Biochemist: A phenylalanine sits among the polar side chains of a helix at this site on TolA from Tistrella. Here is the target sequence: MQRNAQQTDQVSISDIAFIRSQIERRWSVPVGAPEAENLVVEVRIRLAPDGTVLSADVVDRARMSRPGEEAYRVAAESAVRAVRAASPLELPAGKYEQLKDIVLAFNPKNMVGR

And this is the starting 71-residue minibinder: SEDVEDEIRRIVIEYLRELIGFVEIVRNKLSRPDVTPRRRRRLLDILPYYAKSSYKEFIEKIAEALAAAAQ

How do they meet?

Structural biologist: The structures and outcomes here come from a computational model and, though plausible, have not been verified by measurement. That phenylalanine is the target's F18, and the binder's F22, I25, V26, K29 and L43 gather around it. The binder's first helix also reaches target residues I13 and S14, while its second runs past E90, R25 and N110.

Biochemist: The first step changes the binder by V23I, R40K and Y50H. What do the old residues touch?

Structural biologist: Only Y50, in the second helix, has a steady contact, against the target's A17. The trio is expected to enhance affinity and becomes the baseline. H50 hydrogen-bonds to target S21, and binder Y49 gains a hydrogen bond to target E24. Histidine may suit this polar spot, though it cannot take sole credit.

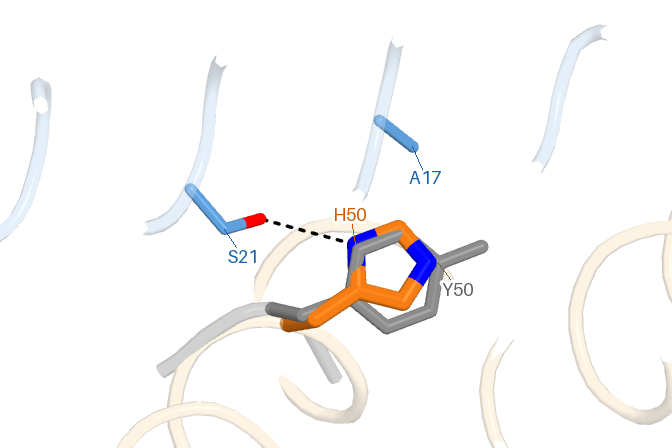
Y50H beside target A17 and S21, with the old side chain gray, the new one orange and target residues blue. Dashes in these pictures mark polar contacts in a single prediction; the description keeps to bonds found in a majority of the models.

Biochemist: What about R42P, D45Q and K56F, all in the second helix?

Structural biologist: R42 and D45 form salt bridges with the target's E90 and R25, respectively, and K56 hydrogen-bonds to its K109 backbone. The predicted effect is strongly negative, with no reliable placement of the binder. Both charge pairs are given up, and proline may distort the helix.

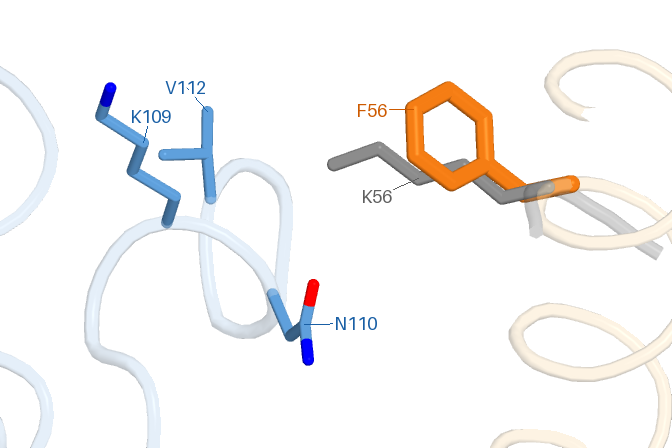
K56F overlaid on the earlier pose, near target K109, N110 and V112.

Biochemist: And K29G, R39G, L43Q and Y49I?

Structural biologist: K29 and R39 pair with the target's E90, L43 rests on its F18 and E90, and Y49 covers its S21, E24 and R25. This brings a large predicted loss, and the binding mode becomes uncertain. Glycines cannot replace those positive charges and tend to loosen helices, which may explain much of it.

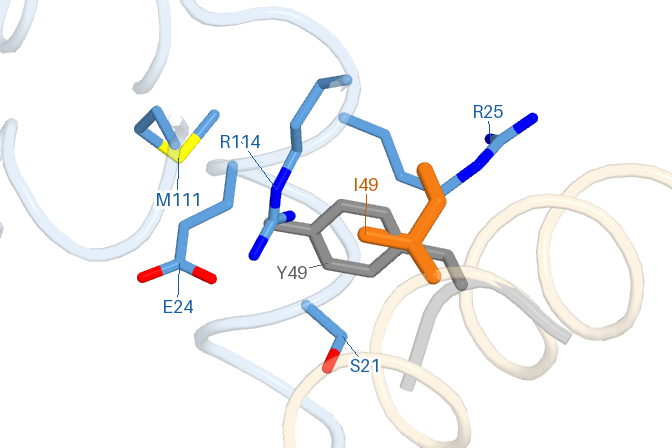
Y49I superimposed on the earlier pose, with target S21, E24, R25, M111 and R114.

Biochemist: How do R17T, I46W and Y49W fare?

Structural biologist: R17 grazes the target's S14, I46 lies against its Q22, and Y49 donates its hydroxyl to a bond with E24. The changes are expected to reduce affinity sharply. W46 spreads across target F18, S21, Q22 and R25, and W49 reaches R114 but lacks the E24 bond. Binder F22 loses target S21 and binder V26 loses F18, so the bulky rings may displace the first helix.

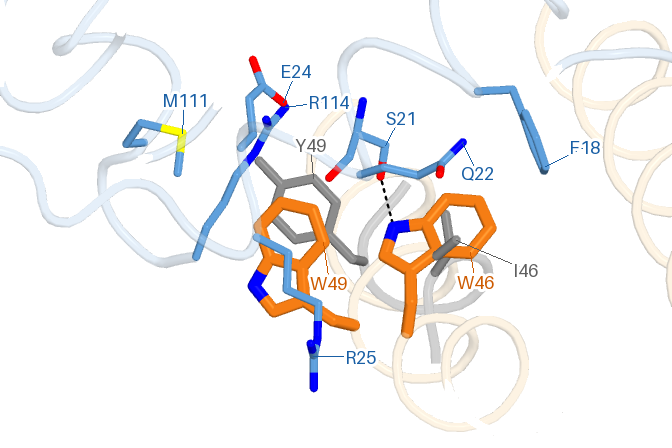
Y49W and I46W among target F18, S21, Q22, E24, R25, M111 and R114.

Biochemist: Suppose we take V26L, L43M and Y49F.

Structural biologist: V26 and L43 both touch the target's F18, and Y49 lies along its S21, E24 and R25. Predicted affinity is about unchanged, so the baseline stays. L26 keeps F18, while M43 touches only E90. F49 gives up the E24 hydrogen bond but adds target M111 and R114, suggesting that the ring matters more than the hydroxyl.

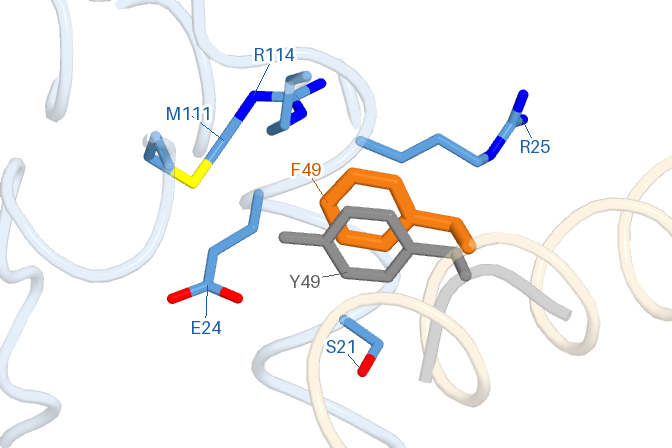
Y49F with target S21, E24, R25, M111 and R114.

Biochemist: What happens with E18H, F22Y, V26Y and K29Y in the first helix?

Structural biologist: E18 meets the target's I13 and S14, F22 and V26 flank its F18, and K29 bonds to its E90 and the L91 backbone. A large loss is predicted, with no dependable arrangement of the chains. Tyrosines may crowd F18, and Y29 cannot form lysine's salt bridge.

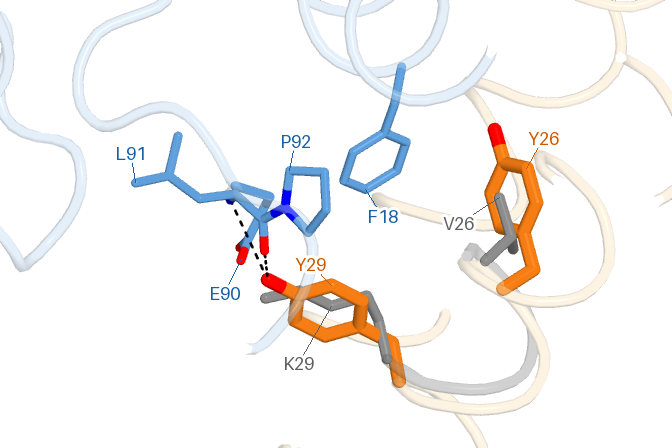
K29Y and V26Y near target F18, E90, L91 and P92.

Biochemist: Next come I25M, R42K and D45Y.

Structural biologist: I25 nestles among the target's S14, D15, F18 and P92, while R42 and D45 pair with its E90 and R25. The predicted effect is heavily negative, and the model cannot place the binder convincingly. Lysine preserves the charge, so losing aspartate's salt bridge or isoleucine's branched shape seems a likelier cause.

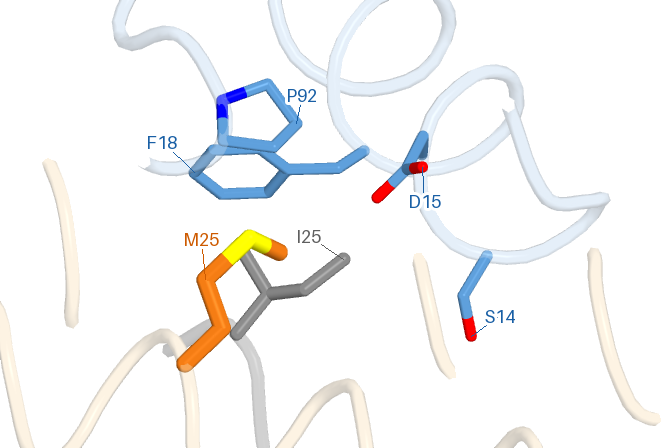
I25M amid target S14, D15, F18 and P92.

Biochemist: And E18D with R39F and K52D?

Structural biologist: E18 lies against the target's I13 and makes a backbone hydrogen bond with S14. R39 pairs with target E90, and K52 just brushes G113. Expected affinity falls steeply, leaving no trustworthy pose. Aspartate may be too short to cover I13, and phenylalanine offers E90 no countercharge.

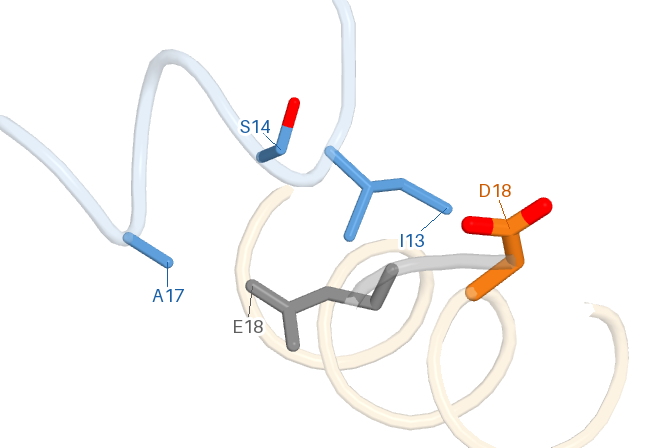
E18D next to target I13, S14 and A17.

Biochemist: What of V4A, D6E, K52R and I59L?

Structural biologist: Apart from K52 skimming the target's G113, these have no lasting contact. The prediction is essentially neutral, and none is carried forward. R52 still only skims G113. Binder K29 picks up packing against target F18 and L91, without an evident net benefit.

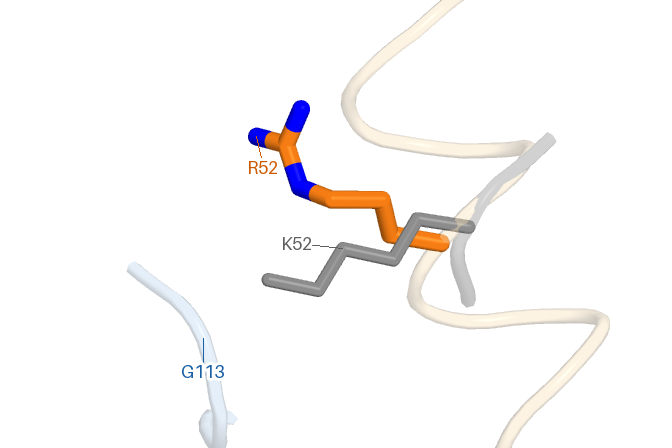
K52R near target G113.

Biochemist: Now D6E and K52R appear with R17D.

Structural biologist: D6 has no target partner, and K52 and R17 lightly touch the target's G113 and S14, respectively. This is a predicted gain, and all three enter the baseline. D17 still grazes S14, R52 leaves G113, and binder K29 again packs against F18 and L91. Comparison with the previous step points toward R17D, but V4A and I59L are also absent, and the contacts don't explain the difference.

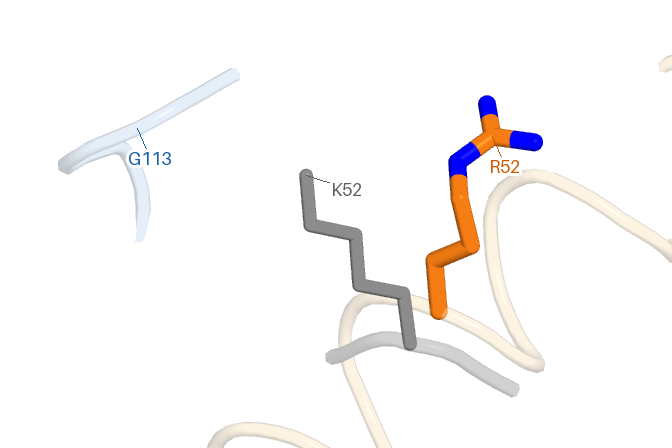
K52R and the target's G113.

Biochemist: How about I13R, I20V and E57Q?

Structural biologist: None of these binder residues holds a steady target contact in the baseline. The set is expected to reduce affinity greatly. Q57 marginally reaches target N110, while binder K29 loses packing against E90 and L91. The isoleucines might support the binder's own fold, but that is conjecture.

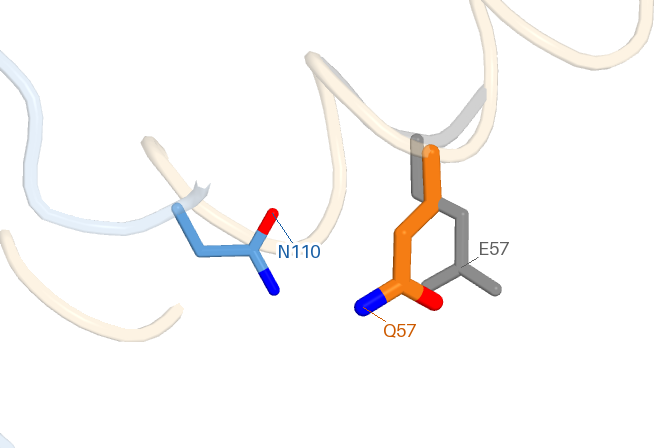
E57Q near target N110, with the old binder laid onto the new pose.

Biochemist: Then I25L, R42Q and H50D?

Structural biologist: I25 sits between the target's F18 and P92, R42 pairs with its E90, and H50 bonds to its S21. The predicted loss is large, and no convincing complex emerges. Leucine alters the packing shape, glutamine drops a charge, and aspartate adds one near the target's acidic E24. Any of these could contribute.

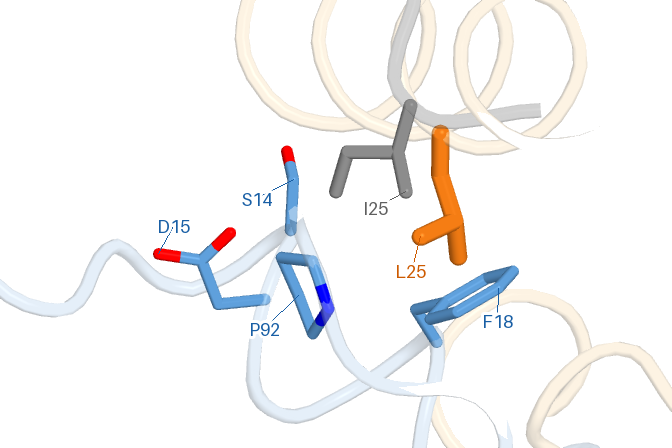
I25L placed on the earlier pose, among target S14, D15, F18 and P92.

Biochemist: What do E18L, D45Y, I46M and K56L do?

Structural biologist: E18 touches the target's I13 and S14, D45 pairs with its R25, and I46 meets its Q22 and R25. K56 now bonds to the target's V112 backbone. The predicted effect is strongly negative. L18 and M46 retain their partners, but Y45 has none and L56 forms no hydrogen bond. Binder V26 and K29 also leave F18, so losing polar anchors may unsettle the wider interface.

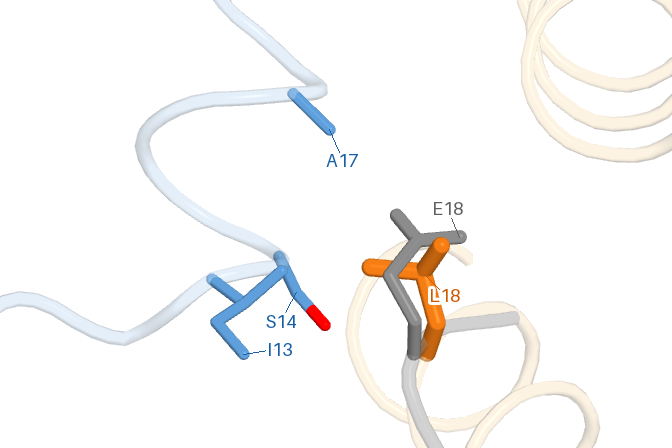
E18L beside target I13, S14 and A17.

Biochemist: And E18L alongside D17S and K56W?

Structural biologist: E18 rests on the target's I13, D17 brushes its S14, and K56 holds its V112 backbone. Here too, affinity is expected to drop a long way. L18 keeps the S14 bond, which needs only backbone atoms. W56 packs against target K109 and N110 without lysine's hydrogen bond, and binder Y49 loses its bond to E24. Both this step and the previous one replace E18 and K56, so either could be responsible.

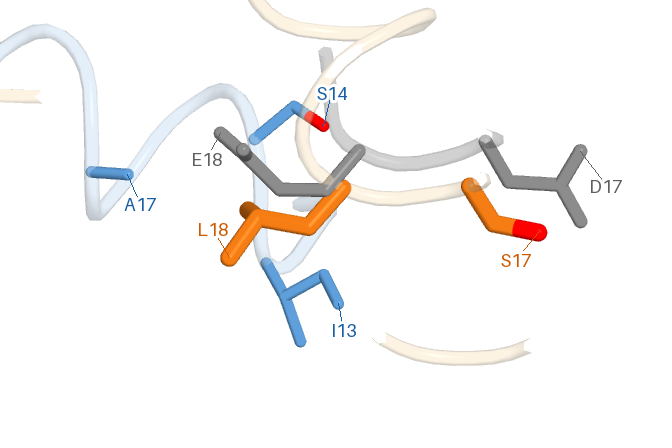
E18L and D17S with target I13, S14 and A17.

Biochemist: Consider R32E, Y55L, E57Q and A65V.

Structural biologist: R32 is in the binder's loop and the rest are in its second helix, all without steady target contacts. Together they are expected to enhance affinity, and they join the baseline. Q57 packs against target N110, and binder R42 trades its E90 salt bridge for a hydrogen bond to the target's A86 backbone. E57Q also occurs in an earlier predicted loss, so the benefit may depend on its companions, perhaps through the binder's fold.

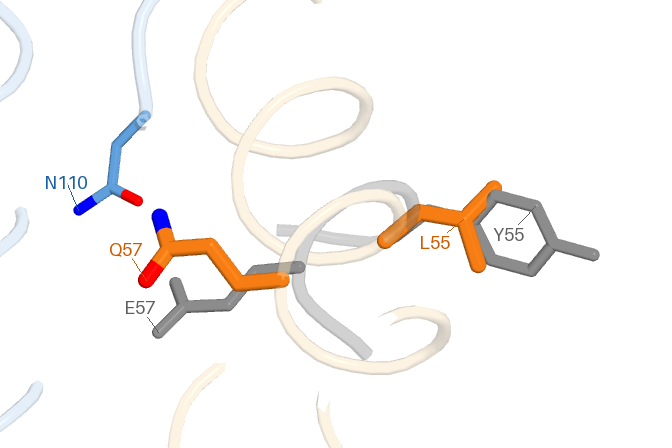
E57Q and Y55L near target N110.

Biochemist: What follows from E18D, R39M, D45S and I46L?

Structural biologist: E18 covers the target's I13 and S14, R39 and D45 pair with its E90 and R25, and I46 touches its F18, Q22 and R25. A loss is predicted. D18 makes only glancing contact, and L46 exchanges R25 for S21. M39 still packs against E90 and S45 hydrogen-bonds to R25, but these neutral contacts probably cannot replace the salt bridges.

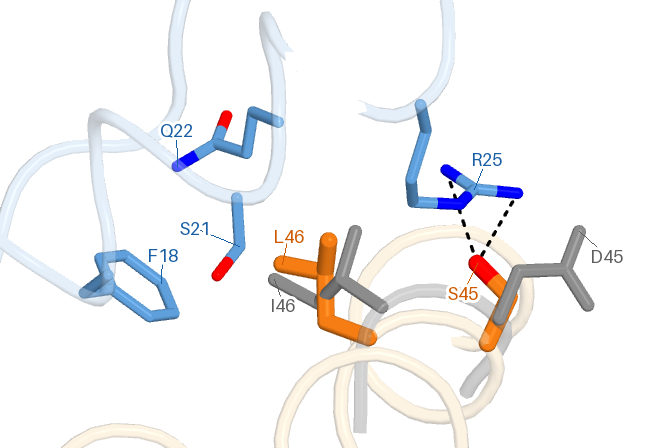
I46L and D45S facing target F18, S21, Q22 and R25.

Biochemist: And R39M with R42Q and R52E?

Structural biologist: R39 pairs with the target's E90. R42, despite lying near the target's positive R26, bonds to its Q22 and the A86 and P88 backbones, while R52 now bonds to its G113 backbone. The predicted effect is severely negative. M39 and Q42 scarcely reach E90 and R26, respectively, and E52 merely packs against V112. Arginine's reach and hydrogen-bond donors seem hard to replace here.

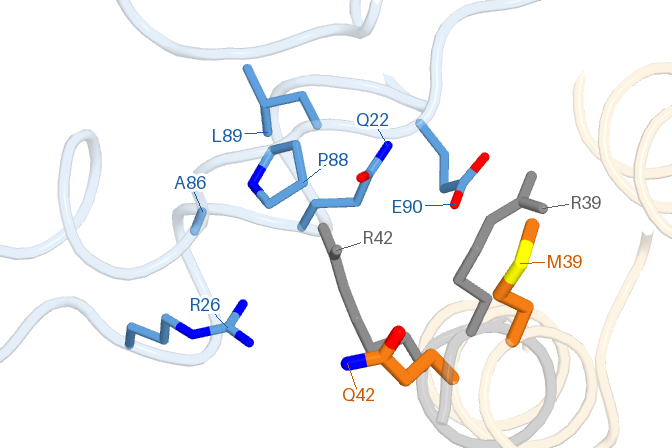
R42Q and R39M near target Q22, R26, A86, P88, L89 and E90.

Biochemist: Which design comes out best overall?

Structural biologist: The one carrying D6E, R17D, V23I, R32E, R40K, Y50H, K52R, Y55L, E57Q and A65V, with a confidently modelled interface and a large predicted gain over the start: SEDVEEEIRRIVIEYLDELIGFIEIVRNKLSEPDVTPRRKRRLLDILPYHARSSLKQFIEKIAEVLAAAAQ

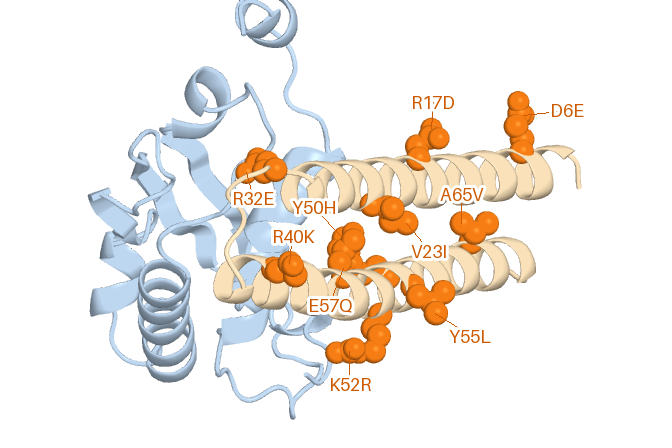
The final complex, with the target pale blue, the binder pale orange and side chains that differ from the start as orange spheres.

Biochemist: So what does this target want from a binder?

Structural biologist: The predictions favor compact hydrophobic packing around the target's F18, supplied by binder F22, I25, V26, L43 and I46. Around that, they favor matched charges: binder K29 and R39 for target E90, and binder D45 for target R25.

They also favor keeping E18 against the target's I13 and S14, a tyrosine or phenylalanine at binder position 49, and histidine at 50 facing target S21. Long hydrogen-bond donors, the binder's R42, R52 and K56, suit the target's exposed backbone, and binder Q57 rests on target N110.

They disfavor stripping those charges, crowding F18 with larger rings, and putting proline or glycine in the helices. Because the changes come in groups, these preferences are firmer as a pattern than at any single position.